Interviewer: The target is Protein 4.1: MFLSGGPWDFTFNVKFYPPDPAQLTEDITRYYLCLQLRQDILTGRLPCSFATLALLGSYTVQSELGDYDPDLHGPDYITEFKLAPNQTKELEEKVVELHKTYRSMTPAQADLEFLENAKKLSMYGVDLHQAKDLEGVDITLGVCSSGLLVYKDKLRINRFPWPKVLKISYKRSSFFIKIRPGEVRSSCL

The starting nanobody, numbered sequentially, is: EVQLVESGGGLVRAGGSLRLSCAASLRSPDLEIILMGWFRQDPGKEREFVAAISRSGGFISYPDSVKGRFTISKDNARNAVYLQMNNLKPEDTAVYYCAVKVYIYTLELQKVYWGQGTQVTVSS

Designer: Every structure here, and every gain, loss or tie in binding, is a computational estimate rather than a measurement.

Interviewer: Would the binder bind better or worse after S54K/Q110H?

Designer: Far worse, by prediction. The binder's Ser54, in CDR2, hydrogen-bonds to target Glu64, and its Gln110, in CDR3, to target Asp67. The variant has no reliable placement on the target. Lysine might suit a glutamate by charge yet be too long here, though either mutation could be responsible.

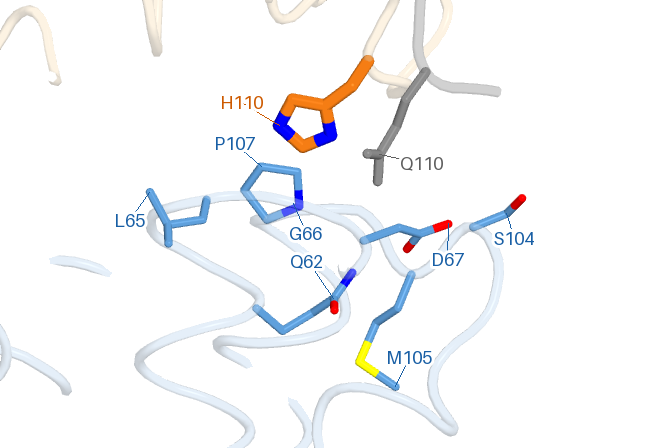
Q110H near target Gly66 and Asp67, with the old side chain gray, the new one orange and target residues blue. Only one of the repeated predictions is pictured each time, with dashes for its possible hydrogen bonds; the text follows the consensus of the predictions, so the two can differ.

Interviewer: If F59Y were adopted, would it be worth keeping for binding?

Designer: Not especially; predicted binding hardly changes. In CDR2, either ring rests against target Leu65, Tyr77, Glu80 and Phe81. Tyrosine trades packing against target His73 for a hydrogen bond to its backbone, apparently an even exchange. Phe59 stays.

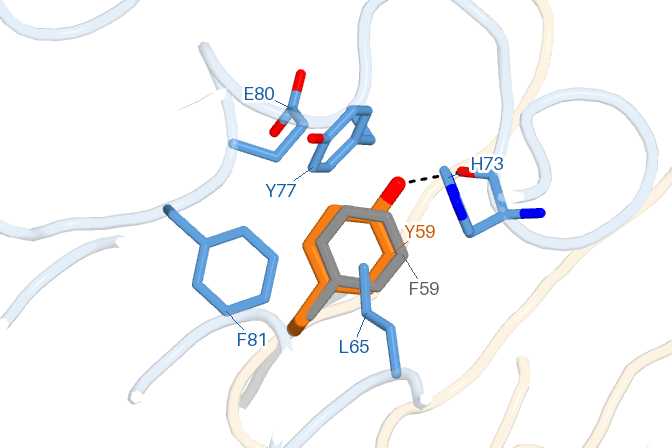
F59Y among target Leu65, His73, Tyr77, Glu80 and Phe81.

Interviewer: Tell me whether S54H/V112L leaves binding better or worse than the current lead's.

Designer: Much worse, and the modelled complex becomes uncertain. Histidine replaces the small hydroxyl that bonds to target Glu64, while leucine enlarges a CDR3 contact with target Leu72. Both variants with a bigger residue 54 fare badly, which suggests crowding, but each carries a second mutation.

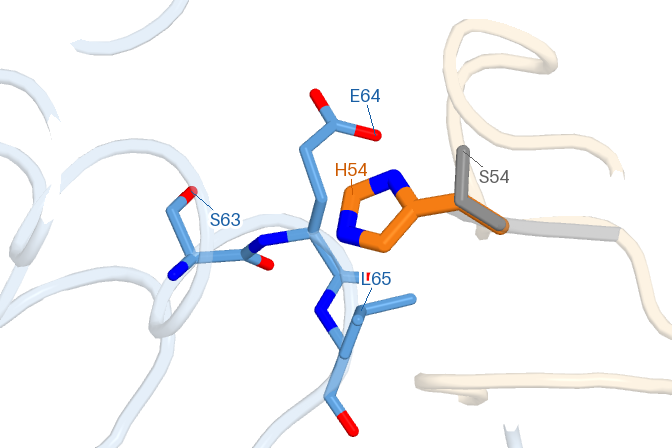
S54H, overlaid on the earlier design's pose, beside target Ser63, Glu64 and Leu65.

Interviewer: Is binding better or worse after I34T/Y105H?

Designer: Worse, the prediction says. Ile34 in CDR1 covers target Leu65, Gly66 and Pro107, whereas the smaller, more polar threonine reaches only Pro107. In CDR3, histidine keeps tyrosine's contact with target Thr106. The lost hydrophobic coverage at 34 seems the likelier cause.

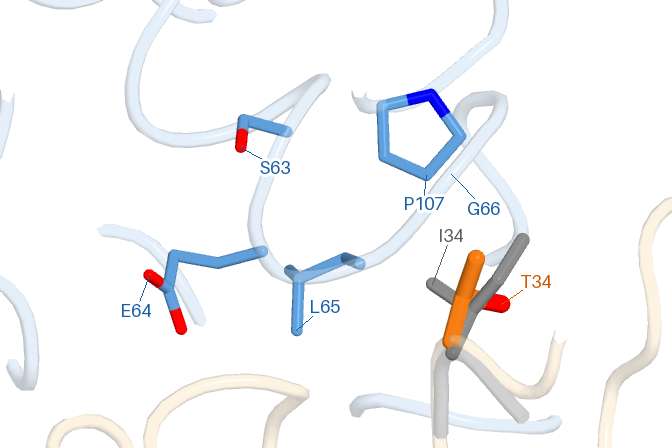
I34T beside target Leu65, Gly66 and Pro107.

Interviewer: Would E32S/G57K/F59V be worth keeping?

Designer: No, computed binding falls sharply, and no dependable pose emerges. Glu32 in CDR1 lies against target Pro107, and Gly57 in CDR2 grazes target Glu64. Shrinking Phe59 probably strips its broad hydrophobic contact, and losing glycine could strain the loop, but these effects can't be separated.

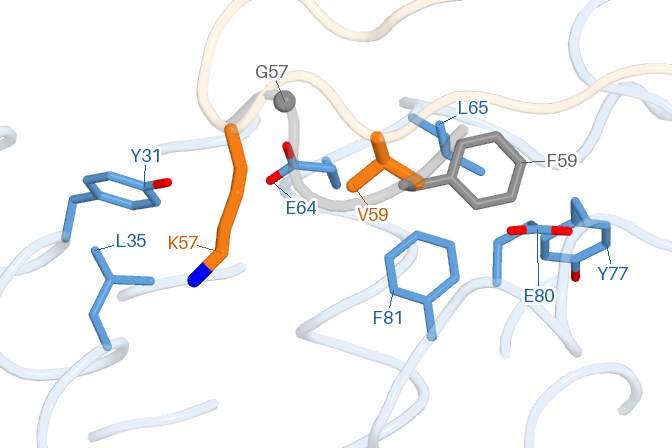
F59V and G57K near target Glu64, Leu65, Tyr77 and Phe81.

Interviewer: Tell me how G58S/Q110E compares with the current lead.

Designer: It is predicted to bind better, and becomes the current lead. Gly58 in CDR2 has no consistent contact, while serine brushes target Arg38 and Glu64. Glu110 keeps glutamine's hold on target Gly66 and the Asp67 backbone, but loses the bond to Asp67's side chain and brings like charges together. Framework Trp114 also gains contact with target Leu72. These contacts don't clearly explain the gain.

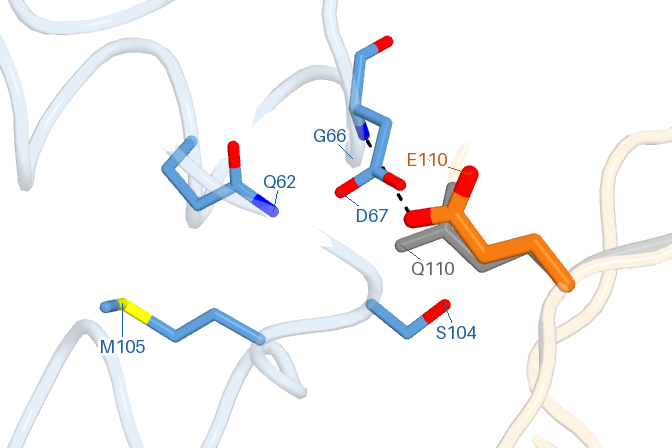
Q110E beside target Gly66 and Asp67.

Interviewer: Would it bind better or worse after I34Y/Y103R?

Designer: Far worse, it appears, with no trustworthy model of the complex. Tyrosine may be too bulky for Ile34's place against target Leu65, Gly66 and Pro107. In CDR3, a flexible, charged arginine replaces the ring lying along target Ser104 and Thr106. Either could be the problem.

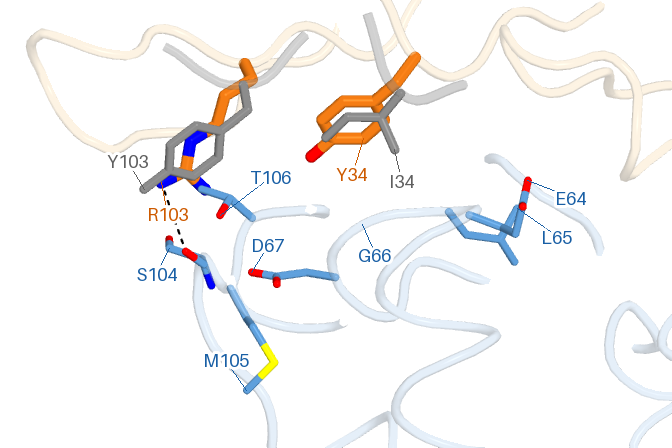
I34Y and Y103R near target Leu65, Gly66, Ser104 and Thr106.

Interviewer: If S56Y/F59M were adopted, would it help?

Designer: Not really; computed binding is similar, so neither mutation is kept. In CDR2, residue 56 gives up its hydrogen bonds to target Glu64 and leans on target Ile28 and Tyr31. Methionine keeps target Leu65 and Phe81 and adds Glu64, but loses His73, Tyr77 and Glu80. Binder Ser58 gains a bond to target Tyr31, while Glu32 and Ile34 lose contacts. The gains and losses seem to cancel.

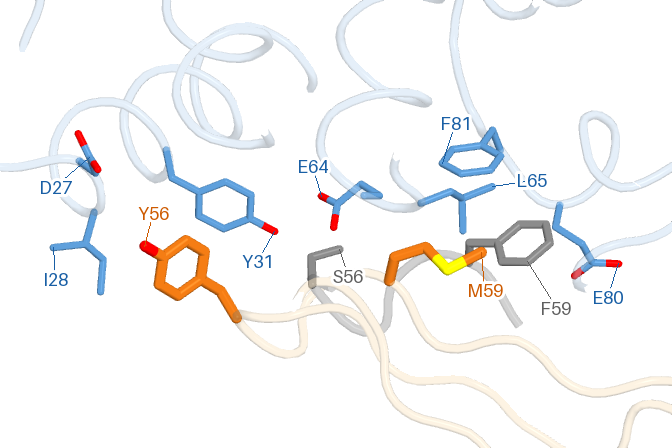
F59M and S56Y near target Ile28, Tyr31, Leu65 and Phe81.

Interviewer: Tell me whether S58I leaves binding better or worse.

Designer: Worse, in the model. Isoleucine presses against target Glu64, which serine only skims. A branched hydrocarbon probably suits the charged surroundings of target Glu64 and Arg38 poorly, since it can shield them from water without offering a hydrogen bond.

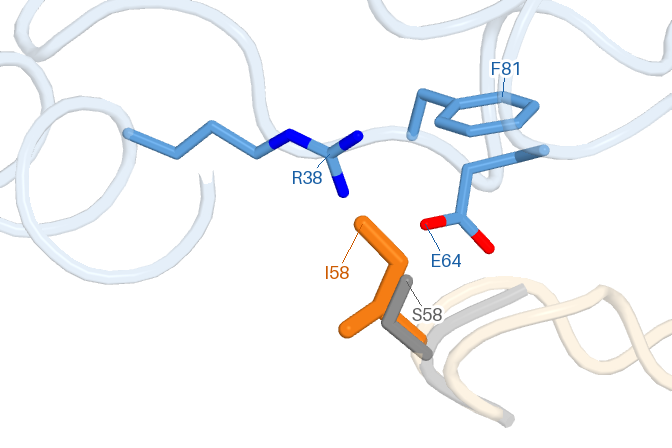
S58I near target Arg38, Glu64 and Phe81.

Interviewer: Better or worse after L109N?

Designer: Neither; predicted binding is similar, and Leu109 stays. This CDR3 leucine only just reaches target Ser104, while asparagine hydrogen-bonds to it. A bond at the rim may add little because water can satisfy the same groups.

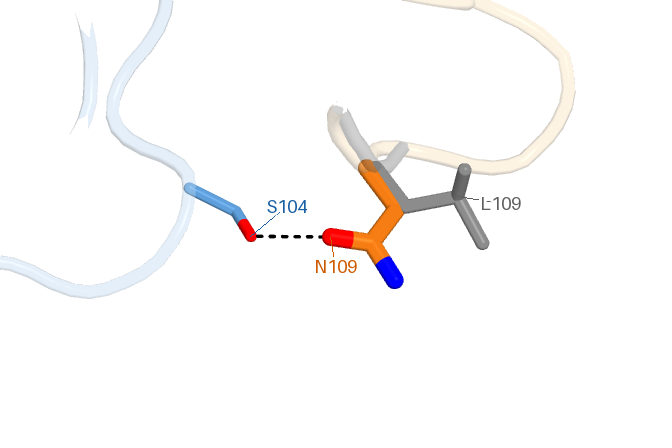
L109N beside target Ser104.

Interviewer: Would L35Q/Y105F/V112Y be worth adopting?

Designer: No, predicted binding drops steeply, and the binder's position becomes unclear. Leu35 in CDR1 sits against target Leu72 and His73, and Val112 against Leu72. A polar amide and a large ring could both disrupt that hydrophobic cluster. Residue 105, by target Thr106, loses only a hydroxyl, though no mutation is isolated.

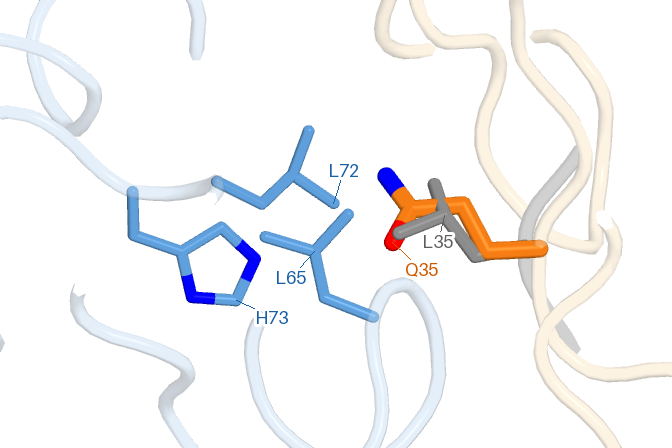
L35Q beside target Leu65, Leu72 and His73.

Interviewer: Tell me where S56K stands against the current lead.

Designer: Ahead, by prediction, so it is carried forward. Serine hydrogen-bonds to target Glu64. Lysine instead lies along target Tyr31 and Glu64, hydrogen-bonds to Ser63 and forms a salt bridge with Asp111. Binder Arg55 gives up its Tyr31 and Ser63 contacts and its backbone bond to Glu64, while binder Ser58 gains a bond to Glu64. A long, positive side chain seems well matched to this acidic patch.

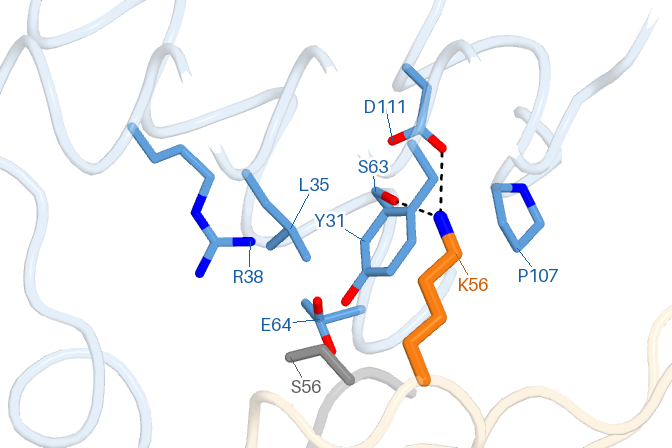
S56K among target Tyr31, Ser63, Glu64 and Asp111.

Interviewer: Would binding be better or worse after K56S/V112S?

Designer: Worse, as modelled, so both are dropped. Restoring serine removes lysine's salt bridge to target Asp111, and binder Arg55 and Ser58 revert to their earlier arrangement. Ser112 also makes only faint contact with target Leu72. Undoing the previous step could explain the decline alone, leaving Ser112's share uncertain.

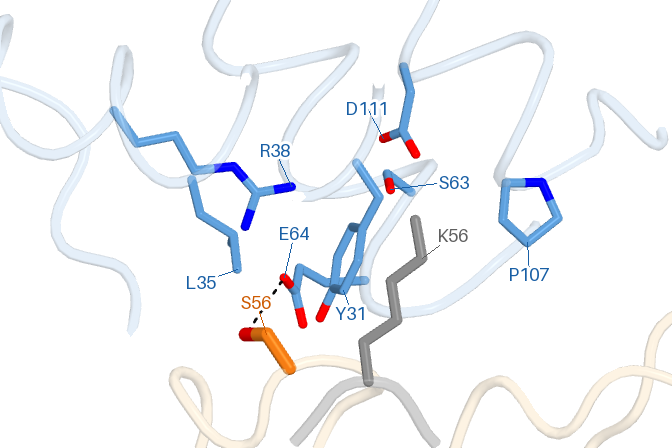
K56S near target Tyr31, Ser63, Glu64 and Asp111.

Interviewer: If S58N/L109E were adopted, would it be worth keeping?

Designer: Not especially; expected binding is about level, and the current lead stands. Asn58 replaces serine's bond to target Glu64 with one from its own backbone, and adds another to target Tyr31. Glu109, like leucine, scarcely meets target Ser104. This fits 58 accepting small polar residues and 109 mattering little.

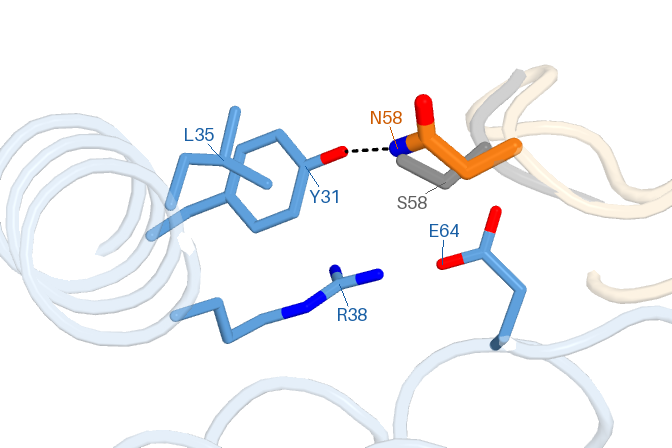
S58N beside target Tyr31, Arg38 and Glu64.

Interviewer: Tell me whether S61N/Y105H/V112T leaves binding better or worse.

Designer: Better, in the prediction, and all three are kept. In CDR2, Asn61 retains serine's contact with target Glu80 and adds hydrogen bonds to the backbone of target His73 and Pro75. Framework Phe49 also gains contact with Pro75. His105, like tyrosine, is marginal at target Thr106, and Thr112, shaped like valine, still meets target Leu72. Asparagine's bonds are the most plausible source, though the mutations come together.

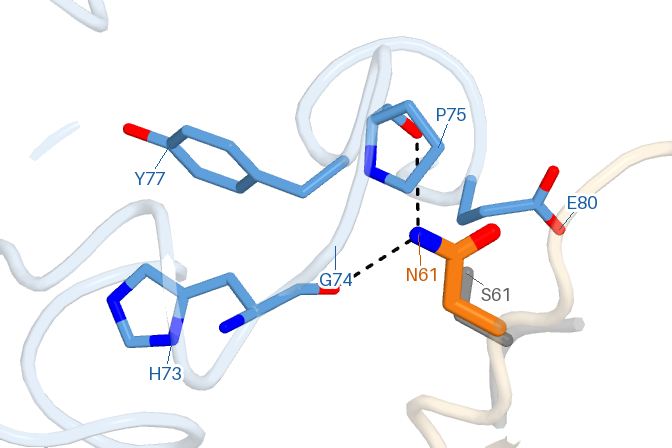
S61N near target His73, Pro75 and Glu80.

Interviewer: Which design is best overall?

Designer: That one, carrying S56K/G58S/S61N/Y105H/Q110E/V112T, which is predicted to bind far better than the start: EVQLVESGGGLVRAGGSLRLSCAASLRSPDLEIILMGWFRQDPGKEREFVAAISRKGSFINYPDSVKGRFTISKDNARNAVYLQMNNLKPEDTAVYYCAVKVYIHTLELEKTYWGQGTQVTVSS

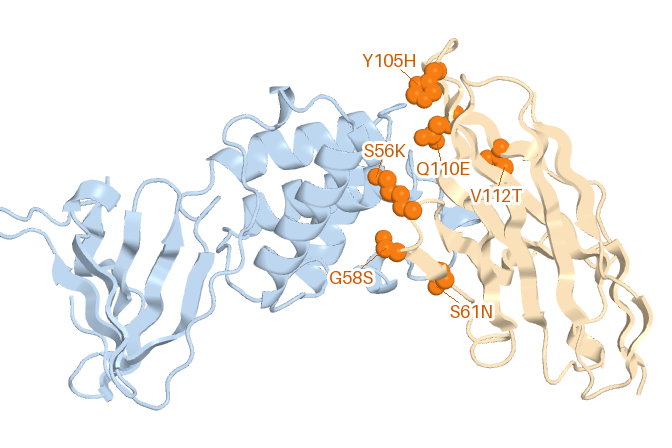
The final complex, with the target pale blue, the binder pale orange and side chains that differ from the start as orange spheres.

Interviewer: What does this target want from a binder?

Designer: The predictions favor small polar residues at binder positions 54 and 58, bonding to target Glu64, and lysine at 56, reaching target Asp111. They favor an aromatic ring at 59 against target Leu65, Tyr77 and Phe81, and probably asparagine at 61 for the backbone of target His73 and Pro75.

Hydrophobic contact matters too: binder Ile34 covers target Leu65 and Pro107, while binder Leu35, Phe39, Phe49, Trp114 and a valine-sized residue at 112 surround target Leu72. In CDR3, Lys101 and Glu110 hold the target backbone around Asp67, and Tyr103 lies along target Ser104 and Thr106. Positions 105 and 109 look tolerant.

They disfavor isoleucine at 58. More tentatively, since these mutations never come alone, they argue against bulk at 54 or 112, resizing Ile34, a polar residue at 35, valine at 59 and arginine at 103.